Engineer: How does a nanobody grip helices where greasy side chains lie among arginines and glutamates? The target is the excreted virulence factor EspC from Cellulomonas sp. SLBN-39.

Target sequence: MVSTPSTHPPDSSEAFERLLEDRGRALDAAGDTDGAGGLSSVRGLIWYAKGHEGVISATRAYTFASHRAEAYEQEADLYAHAGDVAREQVARRAAAAIRDVMAEGLGG

Starting nanobody: EVKLVESGGGLVQPGGSLRLSCAASGSILGLFLSGWYRQTPGKQRDLVADISSRGRTDYGDSVKGRFTISRDNTKNTVYLQMNSLKPEDTAVYYCYGISYSDTAYWGQGTQVTVSS

The two are predicted to dock like this:
């Protein structure tokens, strides 16, 4: 059994990235591919940012997630006004998954 | 497709100010995030600032309190007001944006040189 480490890298995105990965795998296994897709989008943005910045902070990673969830919600609102229920629901599931993981990470 | 063009760079003395502009050829409303990175030779790019479509901002630690990012959707332009400039701010400044399809766009960069 692996014990919890006594120290962690402070203020890095790594713990949040792991949570996104673990929850993404769980959502995909449960058949929520829209939610898993939302988490994959955030992971991709974080990886892209790290390619340019190197290590990024947990705060910046959470900010990326918040921005992406807002973007999905804006799209969902537009689809709802257009009567496109299918695309609306895809965007809403993606945003909800992101916000759920953000809340879990902050609460932990 | 969006094309980003920076302007406003140049040579300035320490303590001076510059305002950078990033004009988008397409609609800036197609970007959920836009902002600025900077790079000195041989180093990774540093986040300077970014701004979401709803006006929420994030700043690099070294520029907080000195730089202000803003966005004008009617002019399809993102601005970076840089005050209290230091020699350490010398870099090529790149405008960037991220679309709702997660596509990243980059400008070609504008040189800012802060020299005593």
């Amino acid at each position: 059994m692996v014990s919890t480490p006594s120290t962690h890298p402070p203020d890095s995105s790594e713990a949040f990235e792991r949570l996104l990965e673990d929850r993404g795998r769980a959502l995909d296994a449960a058949g929520d591919t829209d939610g898993a897709g939302g988490l994959s989008s955030v992971r991709g943005l974080i990886w892209y940012a790290k390619g340019h910045e190197g290590v990024i902070s947990a705060t910046r990673a959470y900010t990326f997630a918040s921005h992406r969830a807002e973007a999905y919600e804006q799209e969902a609102d537009l689809y709802a006004h257009a009567g496109d229920v299918a695309r609306e629901q895809v965007a809403r599931r993606a945003a909800a998954a992101i916000r759920d993981v953000m809340a879990e990470g902050l609460g932990g | 497709e969006v094309k980003l063009v920076e302007s406003g760079g140049g040579l300035v003395q320490p303590g001076g100010s510059l305002r950078l502009s990033c004009a988008a050829s397409g609609s800036i409303l197609g970007l959920f995030l836009s902002g600025w990175y900077r790079q000195t030779p041989g180093k990774q790019r540093d986040l300077v600032a970014d701004i979401s479509s709803r006006g929420r901002t994030d700043y690099g630690d070294s520029v907080k309190g000195r730089f202000t990012i803003s966005r004008d959707n009617t002019k399809n332009t993102v601005y970076l007001q840089m005050n209290s400039l230091k020699p350490e701010d010398t870099a090529v400044y790149y405008c960037y944006g991220i679309s709702y399809s997660d596509t990243a766009y980059w400008g070609q960069g504008t040189q800012v040189t802060v020299s005593s």

Analyst: It has to cover nonpolar surface while giving the charges partners. Every structure and binding outcome here comes from a prediction model, with nothing measured. Numbering runs sequentially along each chain, without an antibody scheme.

Engineer: The binder's CDR3 residue Ile98 rests against target Leu45. What does p.Ile98Leu do?

Analyst: Predicted affinity decreases. Leucine only grazes the target's Leu45 and Phe64, suggesting that isoleucine's branching fits better.

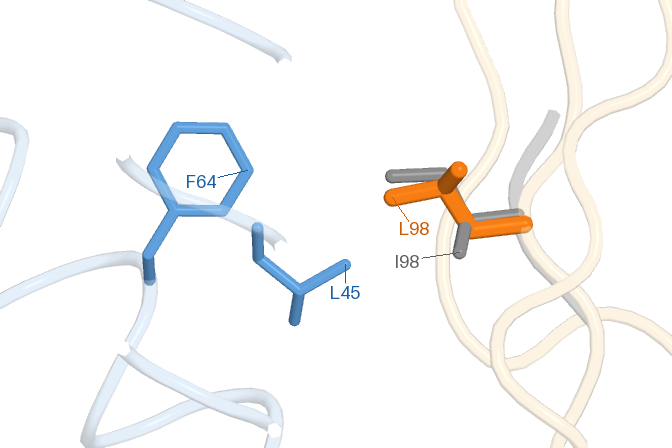
The swap p.Ile98Leu near target Leu45 and Phe64, with the old side chain gray, the new one orange and target residues blue. These views use one predicted model apiece and draw its polar contacts as dashes; only those that persist from model to model count as bonds in the text.

Engineer: Binder Asp102, also in CDR3, hydrogen-bonds to target Ser41 and forms a salt bridge with Arg68. What about p.Asp102Phe?

Analyst: The mutant is far less likely to bind, by the model, and has no reliable pose. Phenylalanine can supply neither polar interaction, which probably explains it.

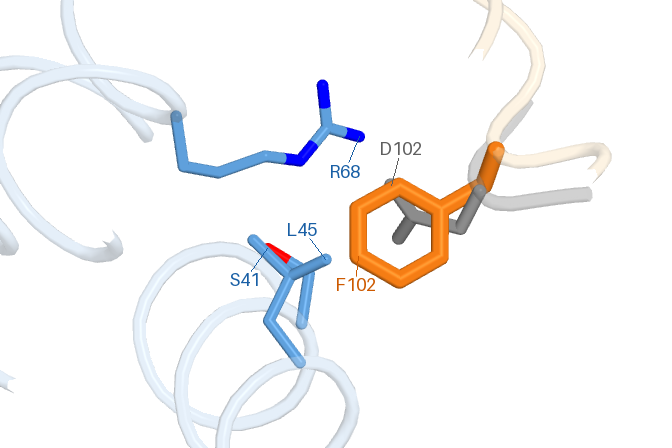
The swap p.Asp102Phe with target Ser41, Leu45 and Arg68.

Engineer: And p.Ala104Phe, where the CDR3 alanine touches target Tyr48?

Analyst: Predicted affinity increases, making this the best design so far. The ring reaches both Leu45 and Tyr48 on the target, plausibly burying nonpolar surface that a methyl group cannot.

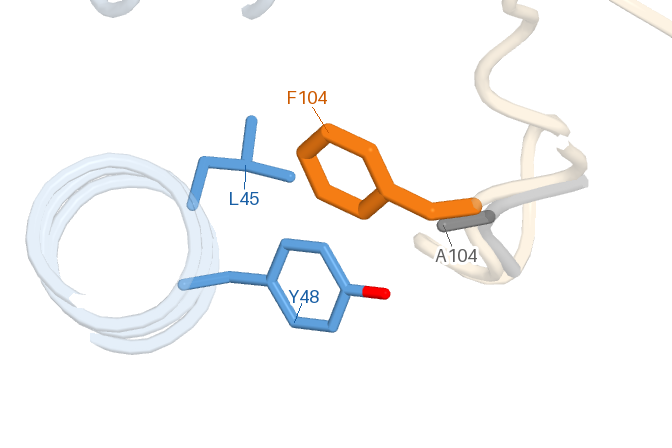
The swap p.Ala104Phe with target Leu45 and Tyr48.

Engineer: In CDR1, binder Leu33 lies against target Phe64 and His67. How does p.Leu33Ile fare?

Analyst: It is less likely to bind, by the model. Isoleucine keeps His67 but loses Phe64, perhaps because branching nearer the backbone limits its reach.

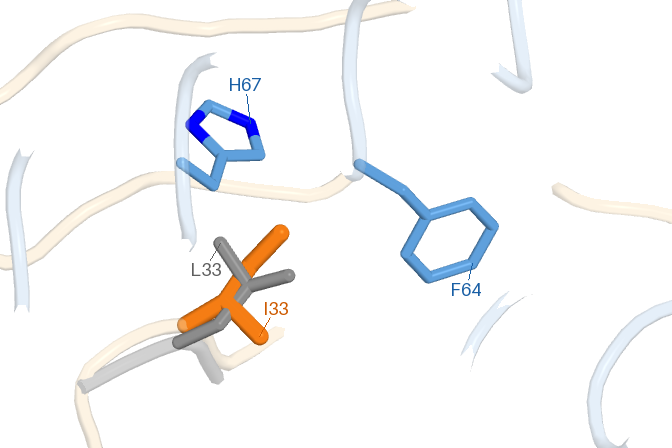
The swap p.Leu33Ile with target Phe64 and His67.

Engineer: Take p.Leu33Thr/p.Asp50Glu/p.Asp102Leu. Besides Leu33, it changes binder Asp50 in CDR2 and Asp102, which pair with target Arg60 and Arg68 respectively.

Analyst: Predicted affinity decreases sharply, with no dependable placement. Losing the charge at 102 is a plausible cause, but the three swaps cannot be separated.

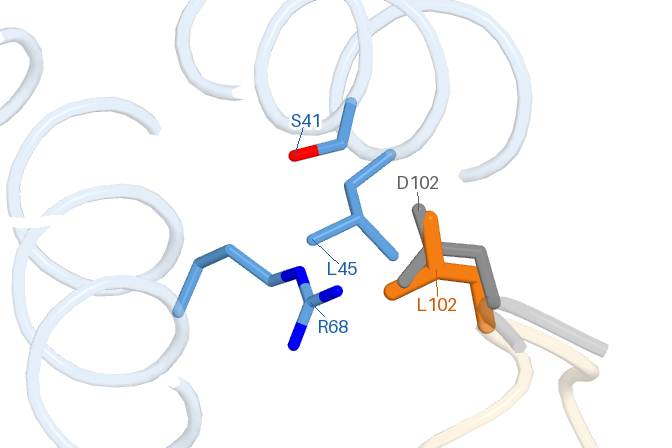
The swap p.Asp102Leu with target Ser41, Leu45 and Arg68.

Engineer: What of p.Phe32Trp/p.Asp58Arg/p.Asp102Asn/p.Phe104Tyr? Alongside binder positions 102 and 104, it alters CDR1's Phe32, against target His67, Arg68 and Ala71, and CDR2's Asp58, against Thr63.

Analyst: By the model, binding is much less likely, and the pose is uncertain. Removing two acids and adding an arginine may suit the target's arginines poorly, though no swap is isolated.

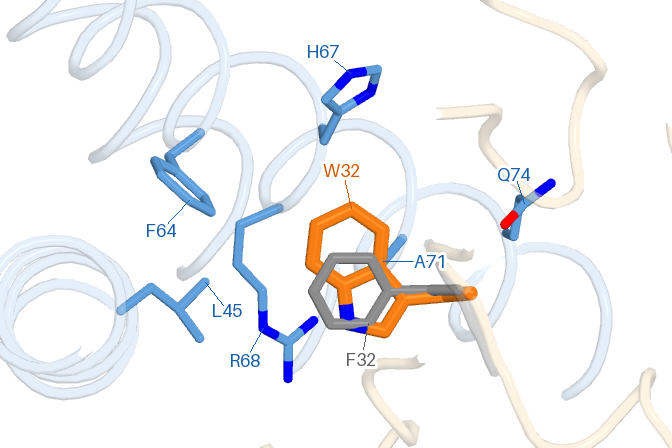
The swap p.Phe32Trp, overlaid on the earlier pose, with target Leu45, Phe64, His67, Arg68, Ala71 and Gln74.

Engineer: Consider p.Gly30Ala/p.Phe32Trp/p.Arg56Ser/p.Asp58Phe. Binder Gly30 has no lasting contact, and Phe32 and Asp58 sit as before. CDR2's Arg56 touches target His67, hydrogen-bonds to Ser66 and pairs with Glu70.

Analyst: Predicted affinity increases, and all four are carried forward. Binder Trp32 adds target Leu45, and Phe58 spreads over Thr59, Arg60 and Thr63. Ser56 keeps only His67, while Ala30 stays uninvolved. The added aromatic coverage may outweigh the lost salt bridge.

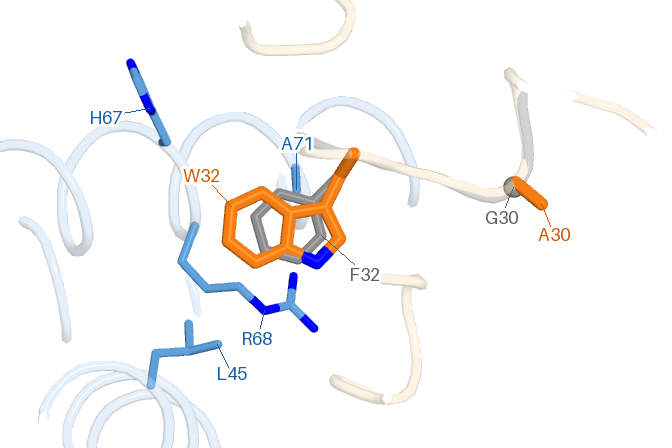
The swaps p.Phe32Trp/p.Gly30Ala with target Leu45, His67, Arg68 and Ala71.

Engineer: Suppose p.Phe58Asp reverts just that binder ring on target Thr59, Arg60 and Thr63?

Analyst: Predicted affinity decreases, although the aspartate forms a salt bridge with Arg60 and still touches Thr63. This isolates a benefit of Phe58. With binder Asp50 already paired to Arg60, covering surface seems more useful than a second acid.

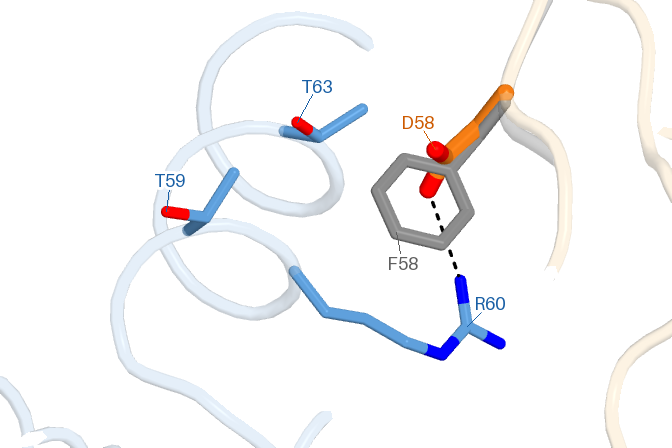
The swap p.Phe58Asp with target Thr59, Arg60 and Thr63.

Engineer: How about p.Arg54Lys/p.Tyr96Leu/p.Tyr100Ile? CDR2's Arg54 touches target Glu70 and Gln74 and pairs with Asp77. In CDR3, Tyr96 brushes target Arg60, while Tyr100 covers Ala71 and Glu75 and hydrogen-bonds to Gln74 and, through its backbone, Arg68.

Analyst: The model makes this mutant far less likely to bind. Binder Lys54 loses the Asp77 bridge, Leu96 has no persistent contact, and Ile100 gives up Ala71 and Gln74. Any of these could contribute.

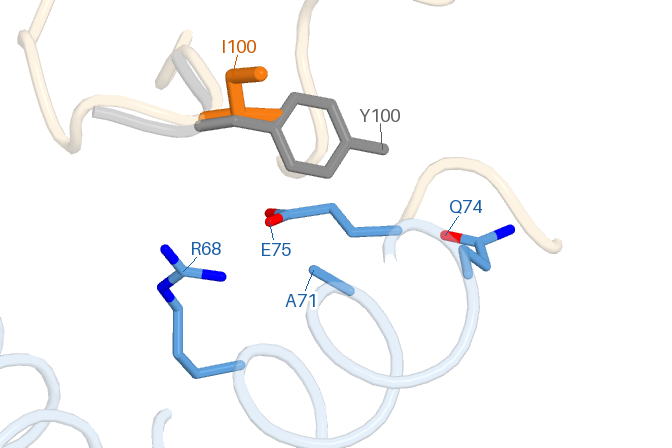
The swap p.Tyr100Ile with target Arg68, Ala71, Gln74 and Glu75.

Engineer: And p.Asp50Asn/p.Ile98Tyr/p.Tyr100Val/p.Asp102Gln? That changes both arginine-paired binder acids, Tyr100 over target Ala71, and Ile98, now against target Leu45 and Phe64.

Analyst: Predicted affinity decreases steeply, and no trustworthy pose emerges. Neutral amides cannot form salt bridges, but the other swaps may also be responsible.

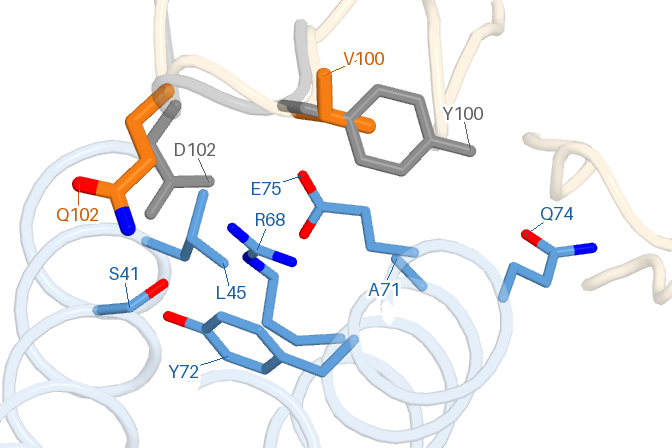
The swaps p.Asp102Gln/p.Tyr100Val, overlaid on the earlier pose, with target residues including Ser41, Arg68, Ala71 and Glu75.

Engineer: What about p.Trp32Phe/p.Tyr100Phe/p.Phe104Tyr? These binder rings lie on target Leu45, His67, Arg68 and Ala71; on Ala71 and Glu75; and on Leu45 and Tyr48, respectively.

Analyst: Predicted affinity is about unchanged, so none is kept. Binder Phe32 loses target Leu45, Phe100 touches Gln74 without the hydrogen bond, and Tyr104 retains both neighbours. These positions seem to tolerate related rings, unless the effects cancel.

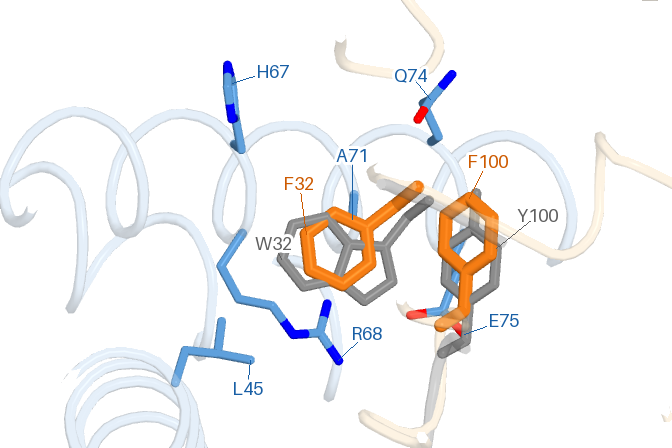
The swaps p.Trp32Phe/p.Tyr100Phe with target Leu45, His67, Arg68, Ala71, Gln74 and Glu75.

Engineer: And p.Tyr100Phe alone, given the tyrosine's hydrogen bond to target Gln74?

Analyst: It is about as likely to bind, by the model, and is not adopted. The contacts with target Ala71 and Glu75 and the backbone bond to Arg68 persist, so the hydroxyl appears dispensable.

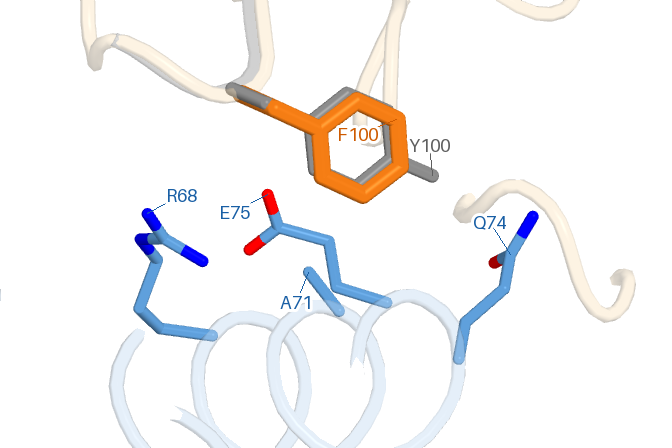
The swap p.Tyr100Phe with target Arg68, Ala71, Gln74 and Glu75.

Engineer: Binder Asp102 now touches target Leu45 as well as Ser41 and Arg68. What does p.Asp102Tyr do?

Analyst: Predicted affinity decreases greatly. Tyrosine touches all three and hydrogen-bonds to the backbone of Ser41 and Leu45, but the salt bridge is gone. So are binder Tyr100's bond to Arg68 and Arg54's bridge to Asp77. As with phenylalanine, bulk apparently cannot replace the charge.

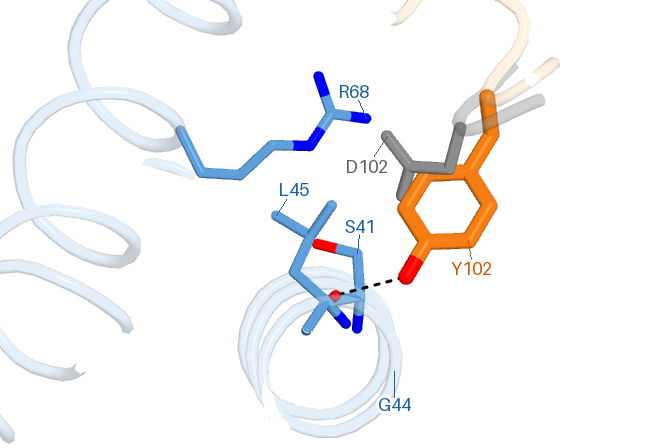
The swap p.Asp102Tyr with target Ser41, Gly44, Leu45 and Arg68.

Engineer: What if p.Tyr100Met replaces the binder ring over target Ala71 and Glu75?

Analyst: Predicted affinity holds about level, and tyrosine stays. Methionine keeps both contacts and the backbone bond to target Arg68, suggesting that a flexible nonpolar chain can stand in for a ring.

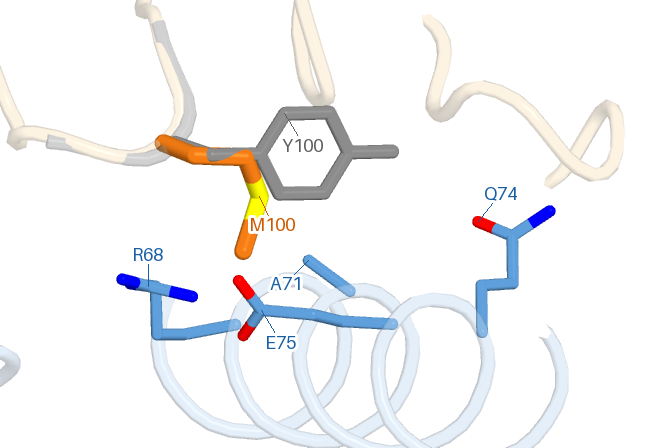
The swap p.Tyr100Met with target Arg68, Ala71, Gln74 and Glu75.

Engineer: Take p.Leu29Ser/p.Ser52Thr/p.Tyr100Phe. CDR1's Leu29 has no stable contact, CDR2's Ser52 touches target His67 and hydrogen-bonds to Glu70, and Tyr100 sits as before.

Analyst: This is more likely to bind, by the model, and becomes the best design so far. Binder Thr52 keeps serine's contacts and also nestles against target Glu70, which gains a hydrogen bond from Ser56. Phe100 lies against Gln74, and Ser29 remains uninvolved. Since p.Tyr100Phe alone was neutral, Thr52 is a plausible contributor, though Ser29 cannot be excluded.

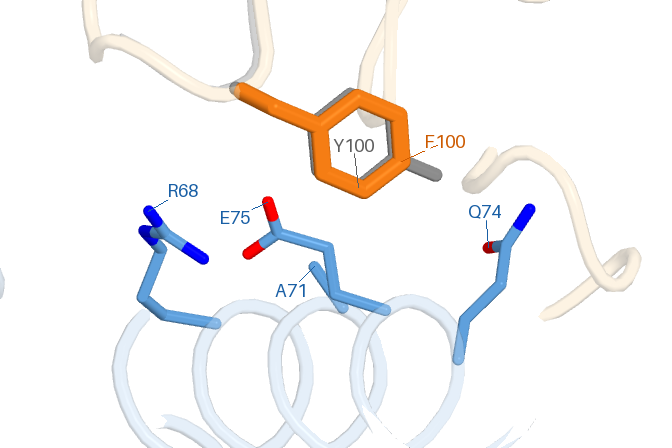
The swap p.Tyr100Phe with target Arg68, Ala71, Gln74 and Glu75.

Engineer: And p.Asp50Lys/p.Ser53Gly/p.Phe100Tyr? Binder Asp50 pairs with target Arg60, CDR2's Ser53 hydrogen-bonds to Gln74, and Phe100 covers Ala71, Gln74 and Glu75.

Analyst: Predicted affinity decreases drastically, leaving the pose unresolved. Lysine facing target Arg60 would turn attraction into repulsion, although losing the serine may matter too.

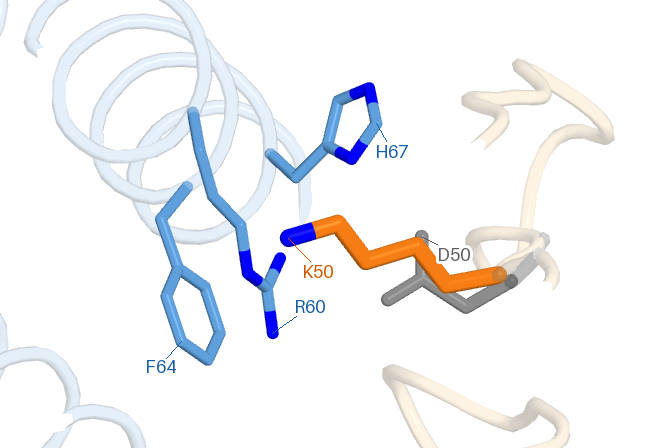
The swap p.Asp50Lys, overlaid on the earlier pose, with target Arg60, Phe64 and His67.

Engineer: Which design is best overall?

Analyst: The one carrying p.Leu29Ser/p.Gly30Ala/p.Phe32Trp/p.Ser52Thr/p.Arg56Ser/p.Asp58Phe/p.Tyr100Phe/p.Ala104Phe. By the model, it is far more likely to bind than the start, with a confidently placed interface.

Final nanobody: EVKLVESGGGLVQPGGSLRLSCAASGSISALWLSGWYRQTPGKQRDLVADITSRGSTFYGDSVKGRFTISRDNTKNTVYLQMNSLKPEDTAVYYCYGISFSDTFYWGQGTQVTVSS

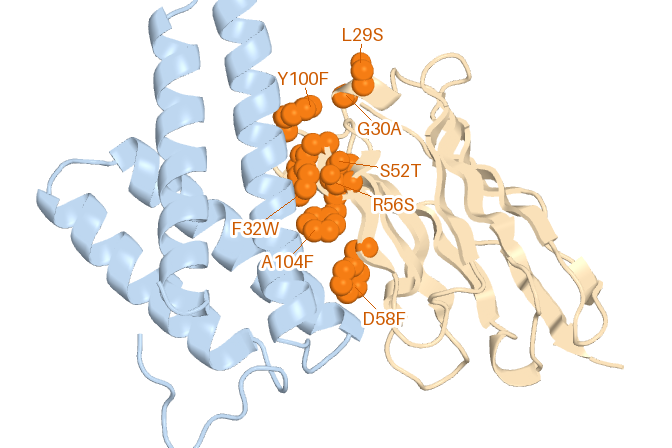
The final complex, with the target pale blue, the binder pale orange and side chains differing from the start as orange spheres.

Engineer: So what does this target want from a binder?

Analyst: The predictions favor aspartate at binder 102, facing target Arg68, and probably at 50, facing Arg60, though 50 never changes alone. Around these they favor nonpolar coverage: phenylalanine at 104 over target Leu45 and Tyr48, phenylalanine at 58 over Arg60 and Thr63, and a ring at 32. Shape matters near target Phe64, with leucine preferred at binder 33 and isoleucine at 98. Position 100 accepts tyrosine, phenylalanine or methionine.

Less certainly, they favor binder Thr52 beside target Glu70 and Arg54 beside Asp77. Framework Tyr37, Arg45 and Trp106, never varied, hydrogen-bond to target Glu53 and Arg60, His52, and Tyr48 respectively. The predictions argue against exchanging leucine and isoleucine near target Phe64, bringing positive charge toward Arg60 and, above all, trading the acid at binder 102 for bulk.